A binder for this site on the PilZ domain-containing protein from Phycisphaerae faced a mixed chemical problem. The target's strands exposed leucines, which favor a nonpolar cover, among arginines, a lysine and acidic residues, which are costly to bury without polar partners. All structures, and the effect of every edit, were inferred from computational predictions rather than measured.

Target sequence: MNIAQIEAPVAPQVLGRPIDRDRRRETRKPMQNKATVTLLDGPNAGQAHEILTRDLSFSGVSFLLKVEMAVGHTCRIVVQNGLRAETHFAEVVRSRPLSNGKFEMIVHFRKSA

Starting minibinder, 77 residues: SREEEERLAENYAFWFKQFGDPEDFAEYLLDDDSEEELEELRRALRRYRGKKYRKEKPELLRVVEEVLRRKRERRNQ

A model of the two together, with the target as the first chain:
Amino acid sequence: MNIAQIEAPVAPQVLGRPIDRDRRRETRKPMQNKATVTLLDGPNAGQAHEILTRDLSFSGVSFLLKVEMAVGHTCRIVVQNGLRAETHFAEVVRSRPLSNGKFEMIVHFRKSA
Amino acid sequence: SREEEERLAENYAFWFKQFGDPEDFAEYLLDDDSEEELEELRRALRRYRGKKYRKEKPELLRVVEEVLRRKRERRNQ
């Protein structure tokens, strides 16, 4: 019975989640988290894209993007949180093409680009 | 609450529609959601009576149930 789940999922020490106070409690208003992603590296550096965040936490965010960023490339993300805008610098940790031509992006926040 | 469940169902239905392909969304759920979160979602989808995502509900529910099955099989219970 006592299966050790110790290794993974000490979810957390959830600090600094400006719009997601408690993910497990309920879905925040993710369709209302508009953001602008500015690509900082790669062939599309300088492009800004309007996106909707899916899963914003203190450590990162996911979203869909019409162009790909490669793993390791960086971006700046400005997330609308009600009346406030919050700026994060982030690094791509996963990029996966979808069948519809978009890319599922997962980025982790960094202190600066 | 009932309002919170509706918001949960509609949020996931929105993203399901944005992904387009059910298997792409299944992969996303496998990677991103715990069994507990998916069970909550399944309950919310079963109770969902909104018209906005009425067309998406059946296939999304099927995807959620399939992902739950895959997660349970990975645990090899």
């Amino acid at each position: 019975m006592n299966i050790a789940q110790i290794e993974a999922p000490v979810a957390p020490q959830v600090l600094g989640r400006p719009i997601d106070r408690d993910r497990r409690r309920e879905t925040r208003k993710p369709m209302q988290n508009k953001a602008t992603v500015t690509l900082l590296d790669g062939p599309n550096a300088g492009q800004a894209h309007e996106i909707l965040t899916r899963d914003l936490s203190f450590s990162g965010v996911s979203f869909l993007l019409k162009v790909e960023m490669a793993v390791g490339h960086t971006c700046r993300i400005v997330v609308q949180n009600g009346l406030r805008a919050e700026t994060h610098f982030a690094e791509v940790v996963r990029s996966r093409p979808l069948s519809n031509g978009k890319f599922e992006m997962i980025v982790h926040f960094r202190k600066s680009a | 609450s009932r309002e919170e469940e509706e918001r949960l169902a509609e949020n996931y239905a929105f993203w399901f529609k944005q992904f387009g392909d059910p298997e792409d969304f299944a992969e996303y759920l496998l990677d991103d959601d715990s069994e507990e979160e998916l069970e909550e979602l399944r309950r919310a989808l079963r109770r969902y009576r909104g018209k906005k995502y009425r067309k998406e509900k059946p296939e999304l529910l099927r995807v959620v149930e399939e992902v739950l099955r895959r997660k349970r099989e990975r645990r090899n219970q």

In the starting model, the binder's first helix laid Phe14, Trp15 and Phe19 across target Leu52, Leu64 and Leu98. The following loop and second helix supplied Asp21 and Asp24, both hydrogen bonded to target Ser99, while binder Asp31 and Asp33 formed salt bridges with target Arg96 and Arg54, respectively. Each variant was made from, and compared with, the best design up to that point, called the parent sequence.

Q18N+E27Q was predicted to weaken binding greatly. Binder Gln18, in the first helix, had made a hydrogen bond to target Lys102 and a backbone hydrogen bond to target Asn100, whereas binder Glu27, in the second helix, only grazed target Arg96. The variant could not be placed reliably on the target. The shorter asparagine may have fallen short of the lysine, though the charge lost at position 27 could also have mattered.

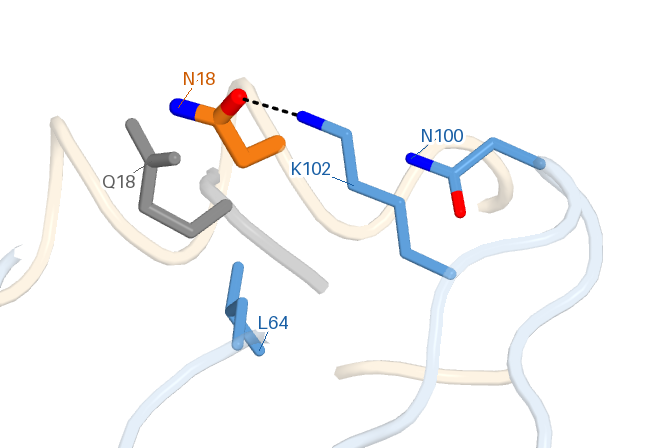
Q18N beside target Leu64, Asn100 and Lys102, with the old side chain in gray, the new one in orange and target residues in blue. The close-ups each come from a single predicted structure, whose polar contacts are dashed; the text goes by what most predictions agree on, which may be fewer bonds.

D32K underperformed in silico. Binder Asp32, in the second helix, had only brushed target Arg23, and with lysine there the binding geometry became uncertain. So faint a contact explained little, but turning a negative charge positive plausibly suited this arginine-rich surface poorly.

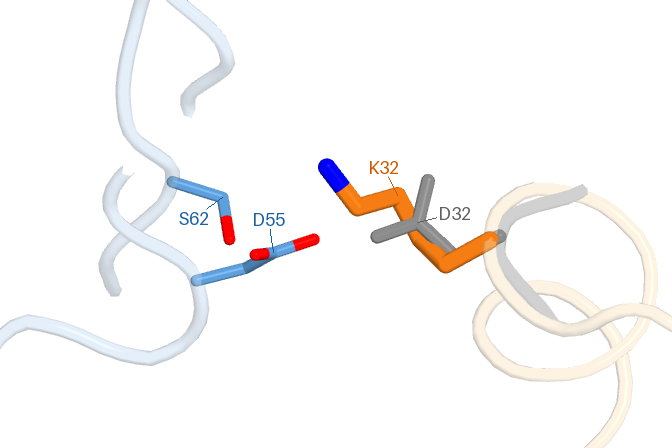
D32K overlaid on the parent pose, with target Asp55 and Ser62.

With L8G+D24E+D31G+D33K, the modelled interface deteriorated sharply. Binder Leu8 had no consistent partner, but Asp24 had rested on target Leu98 and hydrogen bonded to Ser99, and binder Asp31 and Asp33 had each paired with an arginine. No dependable complex emerged. Removing both salt-bridging carboxylates was a likely cause, and the two new glycines could also have loosened the helices.

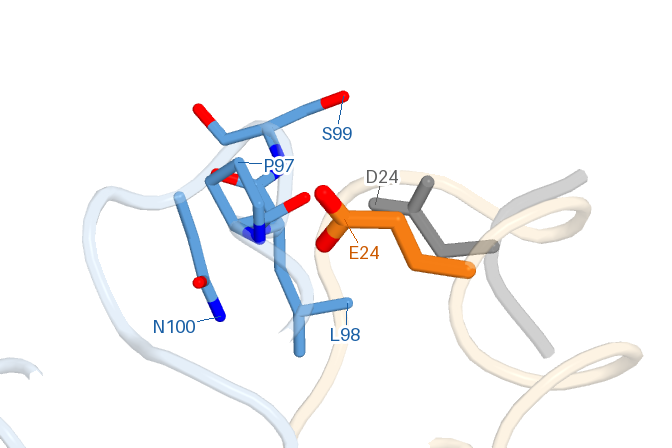
D24E superimposed on the parent pose, near target Pro97, Leu98, Ser99 and Asn100.

E27D+E40D left predicted binding essentially unchanged. Both edits shortened an acidic side chain while keeping its charge. Although the pose shifted, binder position 27 still only skimmed target Arg96, and position 40, in the third helix, still had no regular partner. The starting design remained the parent sequence.

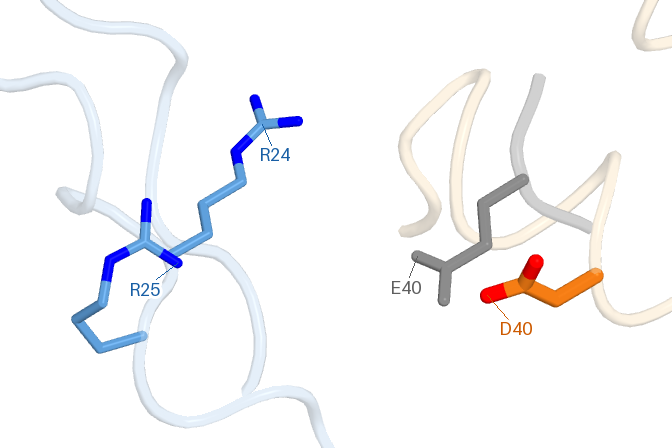
E40D with target Arg24 and Arg25.

E4Y+R7K+Q18E+E27R was expected to be a stronger binder. Binder Glu18 kept the backbone hydrogen bond to target Asn100 and turned the hydrogen bond with Lys102 into a salt bridge, offering glutamine's reach with a complementary charge. Early in the binder's first helix, Tyr4 and Lys7 came lightly against target Lys29 and Pro30, respectively, where their predecessors had made no lasting contact. Binder Arg27 lay against target Arg96 despite their like charges. The pose moved, and binder Asp21 lost its hydrogen bond to target Ser99. The new salt bridge was an attractive explanation, but no edit was isolated, and all four were carried forward.

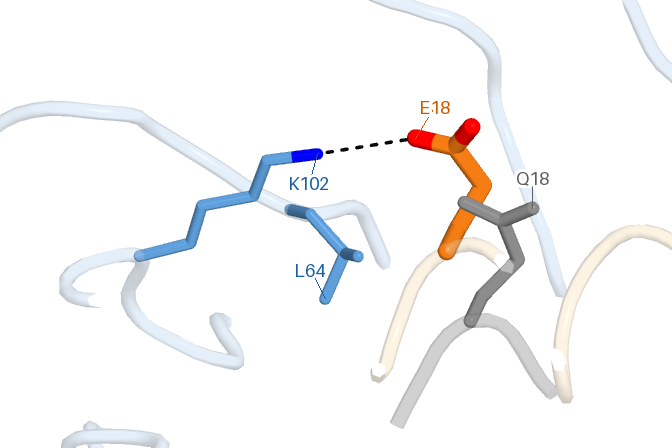
Q18E next to target Leu64 and Lys102.

R27G+D31E underperformed the new parent sequence by a wide margin in silico. Binder Arg27 had leaned on target Arg96, while binder Asp31 by now bridged target Arg94 and Arg96. The variant had no well-defined placement. Glycine removed a packing side chain and may have destabilized the second helix, and glutamate may have carried its charge too far out for the arginine pair.

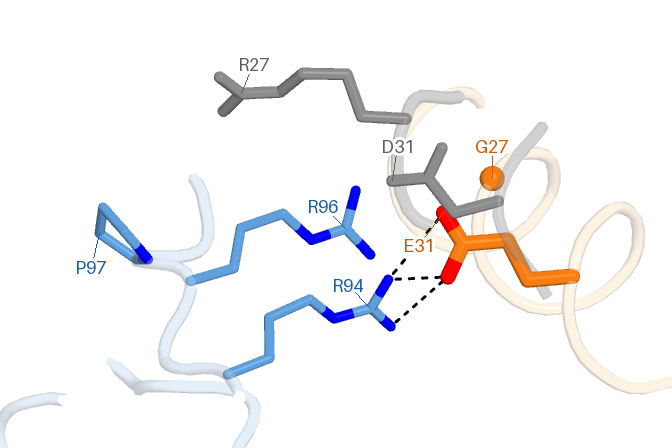
D31E and R27G with target Arg94, Arg96 and Pro97.

Y4H+Y12W+W15Y+E18I was expected to be a much weaker binder. Binder Tyr4 and Tyr12 had contributed little direct contact, but Trp15 had spanned target Gln32, Leu52, Thr53, Arg54 and Leu64. The prediction settled on no trustworthy arrangement. A tyrosine ring probably covered that patch less fully than the indole, and isoleucine at position 18 could not pair with target Lys102, so either loss might have been responsible.

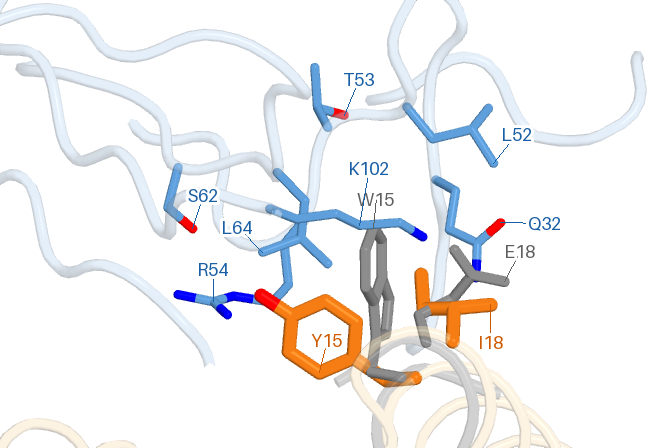
W15Y and E18I overlaid on the parent pose, among target Gln32, Leu52, Thr53, Arg54, Leu64 and Lys102.

F19M was predicted to strengthen binding greatly. At the end of the first helix, binder Phe19 had touched target Arg54, Leu64, Leu98 and Glu104 and made a backbone hydrogen bond to Asn100. Methionine kept only the two leucines as partners, the pose shifted, and binder Asp21 regained its hydrogen bond to target Ser99. The flexible side chain may have fitted the leucines without pressing a wholly nonpolar ring against charged groups, though the contacts did not fully explain so large a gain. Met19 entered the parent sequence.

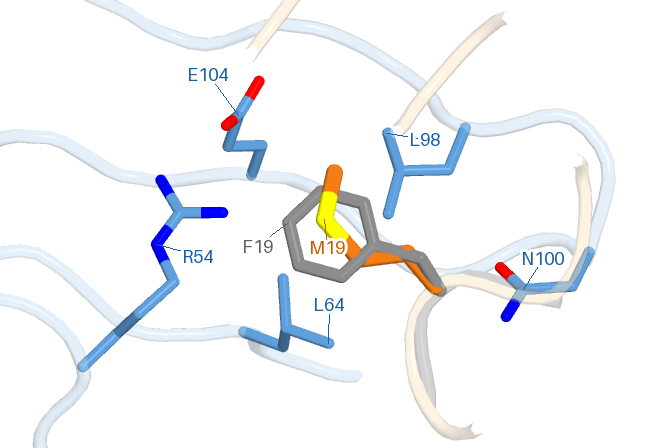
F19M among target Arg54, Leu64, Leu98, Asn100 and Glu104.

K7R+E18L made the modelled interface deteriorate severely. Binder Lys7 had been resting on target Pro30, and binder Glu18 had held its salt bridge to target Lys102. The variant's position on the target was unresolved. Since arginine preserved the charge at position 7, losing the carboxylate at 18 seemed the likelier cause.

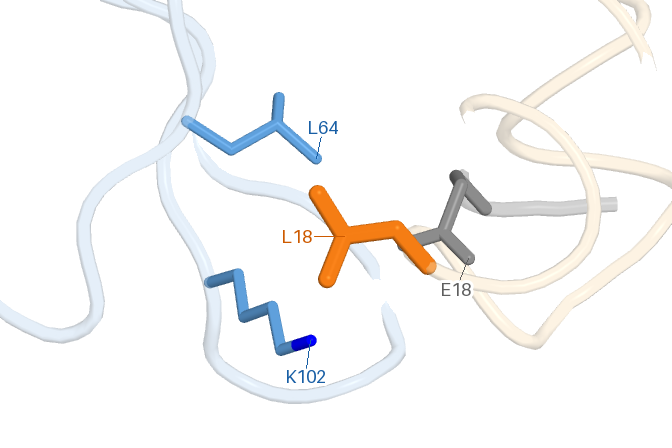
E18L beside target Leu64 and Lys102.

E18W+D31E was predicted to weaken binding substantially. The edits altered the binder's salt-bridging partners for target Lys102 and for target Arg94 and Arg96, and no reliable pose remained. Tryptophan put a bulky neutral ring in place of a charge, while glutamate lengthened the acid at position 31. Their separate costs could not be read from this pair.

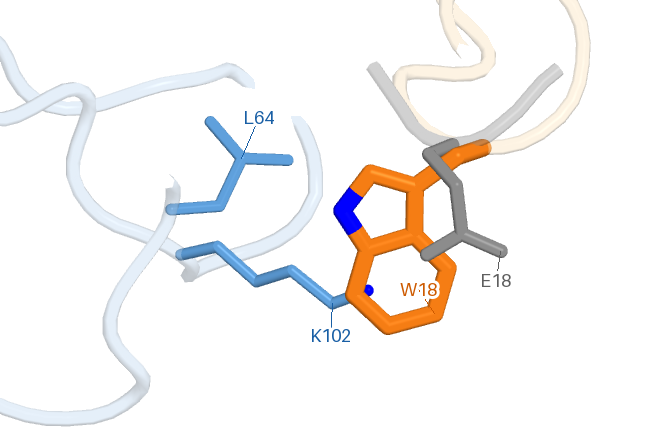
E18W superimposed on the parent pose, with target Leu64 and Lys102.

Y4H+K7E+D21E+R27L heavily underperformed in silico. Binder Tyr4 and Lys7 had both sat against target Pro30, the binder's loop residue Asp21 had hydrogen bonded to target Ser99, and binder Arg27 had lain along target Arg96. With no credible complex to inspect, the smaller ring, reversed charge, longer loop acid and lost arginine all remained possible causes. Removing the like-charge pairing at position 27 did not rescue the combination.

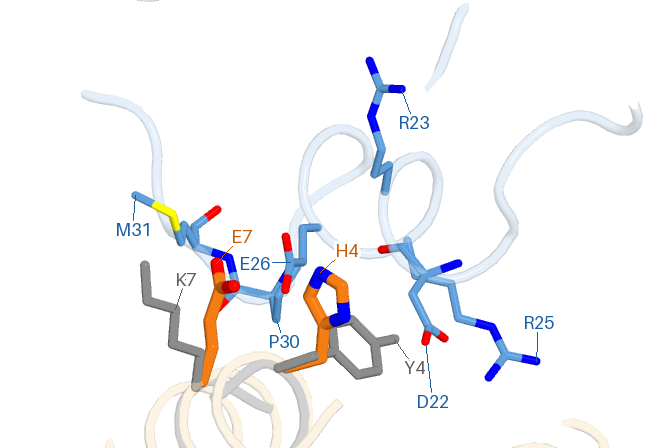
Y4H and K7E overlaid on the parent pose, near target Asp22, Arg23, Arg25, Glu26, Pro30 and Met31.

Y4L+F14L was expected to be a far weaker binder. In the first helix, binder Tyr4 had covered target Pro30, and binder Phe14 had covered target Gln32 and Leu52. The variant could not be positioned with confidence. Leucine is hydrophobic and favors helices, so the result suggested that a broad, flat ring mattered at one or both positions.

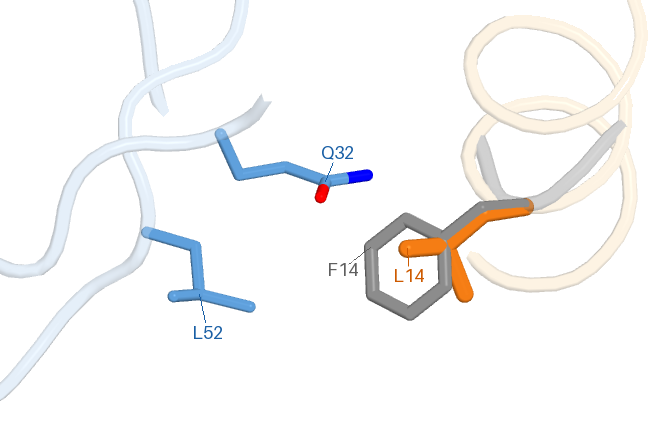
F14L placed on the parent pose, with target Gln32 and Leu52.

For Y4Q+L8R+N11Q+D21V, the modelled interface deteriorated greatly. Binder Tyr4, Leu8 and Asn11 had clustered around target Pro30, with Asn11 also hydrogen bonding to target Gln32. No clear binding mode survived. Glutamine and arginine probably made a poorer cover for the proline than tyrosine and leucine, and valine at position 21 had no side-chain acceptor for target Ser99.

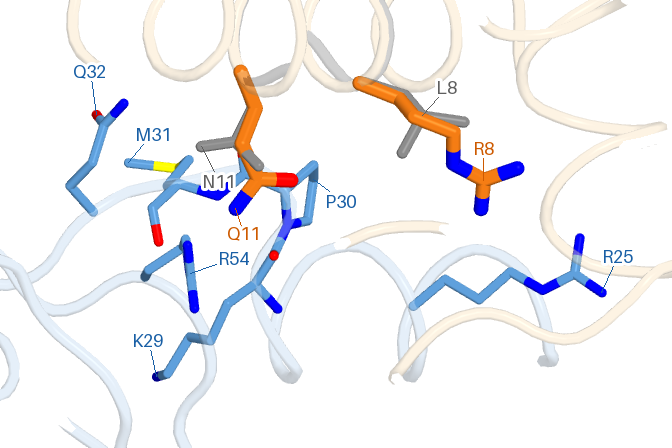
N11Q and L8R overlaid on the parent pose, with target Arg25, Lys29, Pro30, Met31, Gln32 and Arg54.

Y4N+F14S+E18Q+E40Y was predicted to weaken binding severely. Two of the binder's packing rings became small polar groups, and Glu18 and Glu40 gave up the charges that had paired with target Lys102 and Arg25, respectively. The resulting pose was too uncertain to interpret. Glutamine at 18 had supported an interface in the starting design, so that reversion alone seemed unlikely to explain the whole loss.

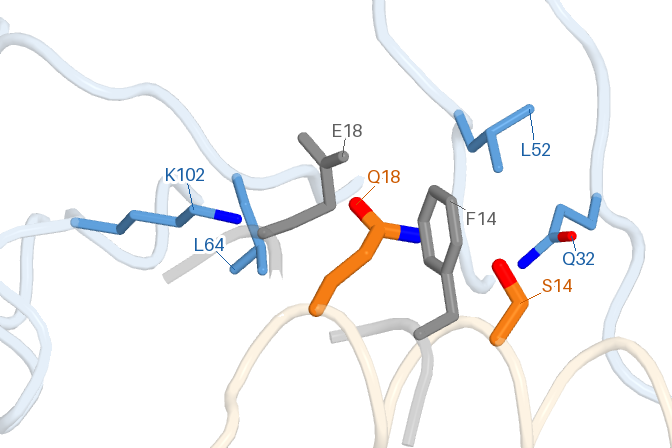
E18Q and F14S with target Gln32, Leu52, Leu64 and Lys102.

G20N+D31L underperformed badly in silico. Binder Gly20, in the loop after the first helix, had made only glancing contact with target Asn100, while binder Asp31 had engaged target Arg94 and Arg96. The variant found no convincing placement. Leucine could not replace those salt bridges, and the loop may also have depended on glycine's backbone freedom.

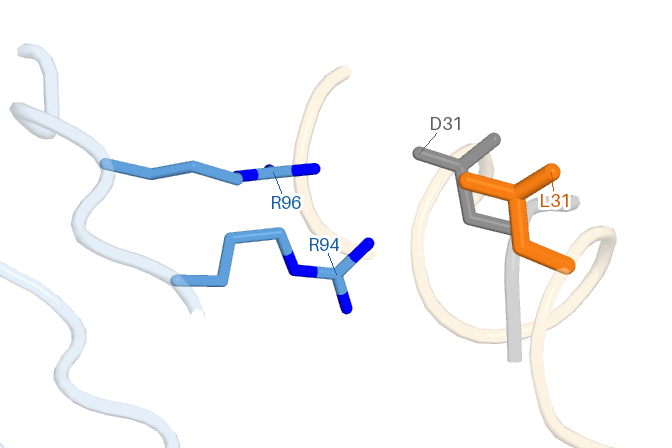
D31L beside target Arg94 and Arg96.

D31G alone was expected to be a weaker binder. A shifted pose was obtained, in which binder Gly31 made no persistent contact and the bridges to target Arg94 and Arg96 were gone. Neighboring binder Asp32 also lost its salt bridge to target Arg94, along with a like-charge approach to target Glu104. This single edit showed that Asp31 contributed in this parent sequence, probably through charge pairing and perhaps by steadying the helix better than glycine.

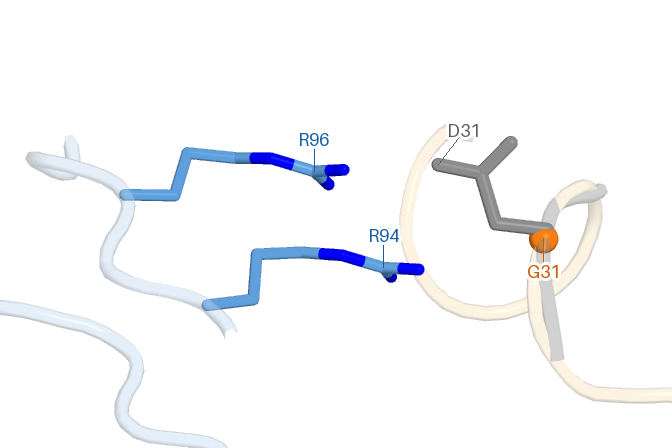
D31G with target Arg94 and Arg96.

With Y12K+M19Y, the modelled interface improved. Binder position 12 had no stable target contact before or after. Binder Tyr19 retained the packing against target Leu64 and Leu98, added packing on Glu104, restored the backbone hydrogen bond to Asn100, and hydrogen bonded to Arg54 and Glu104. Its hydroxyl may have satisfied the charged neighbors that phenylalanine could only press against, although a contribution from Lys12 could not be excluded. Elsewhere, binder Asp24 gained a salt bridge and a backbone hydrogen bond to target Arg96, as binder Asp31 lost its bridge to that arginine. Binder Asn11 lost its hydrogen bond to target Gln32, and binder Asp32 no longer sat close to target Glu104. Both edits were kept.

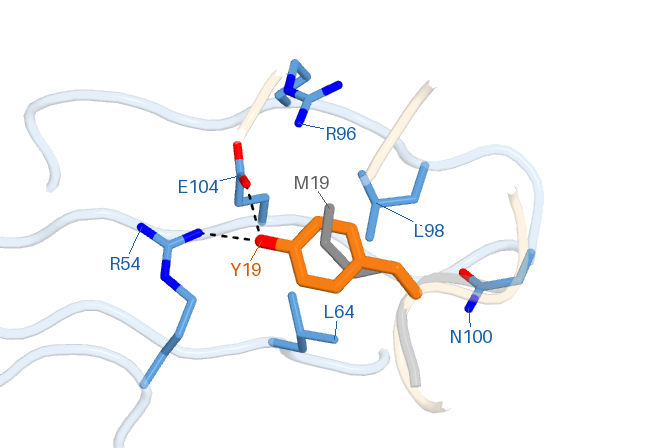
M19Y among target Arg54, Leu64, Arg96, Leu98, Asn100 and Glu104.

That variant was the best overall. It differed from the start by E4Y+R7K+Y12K+Q18E+F19Y+E27R, had a confidently predicted interface, and was expected to be a far stronger binder than the starting design.

Final sequence: SREYEEKLAENKAFWFKEYGDPEDFARYLLDDDSEEELEELRRALRRYRGKKYRKEKPELLRVVEEVLRRKRERRNQ

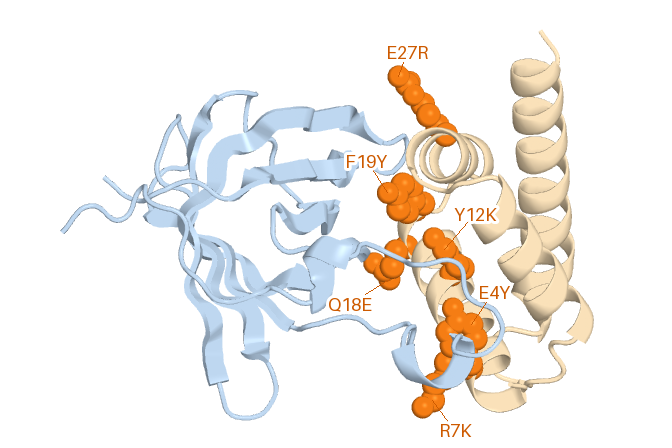
The whole final complex, with the target in pale blue, the binder in pale orange and side chains that differ from the start as orange spheres.

Taken together, the predictions favored a first helix that covered the target's nonpolar patches: Tyr4, Lys7, Leu8 and Asn11 around target Pro30, an aromatic Phe14 on target Leu52, and a broad Trp15 reaching target Leu52, Arg54 and Leu64. Support for these came from contacts and combined edits. The clearest gain was at binder position 19, facing target Leu64 and Leu98, where methionine far outperformed phenylalanine. Tyrosine, introduced with Lys12, did better again while hydrogen bonding to target Arg54 and Glu104.

Around that core, the predictions favored binder carboxylates: Glu18 for target Lys102, Asp21 and Asp24 by target Ser99, and Asp24 and Asp32 for target Arg96, Arg54 and Arg94. Single edits supported keeping both Asp31 and Asp32, although Asp31 was not among the main contacts of the final model. The changes to avoid, by these predictions, were lysine in the binder's acidic stretch, glycine in its contacting helices, smaller replacements for the rings at positions 4, 14 and 15, and short or hydrophobic side chains at 18. Even lengthening aspartate to glutamate at 21, 24 or 31 appeared only in variants expected to bind far more weakly, though always alongside other edits.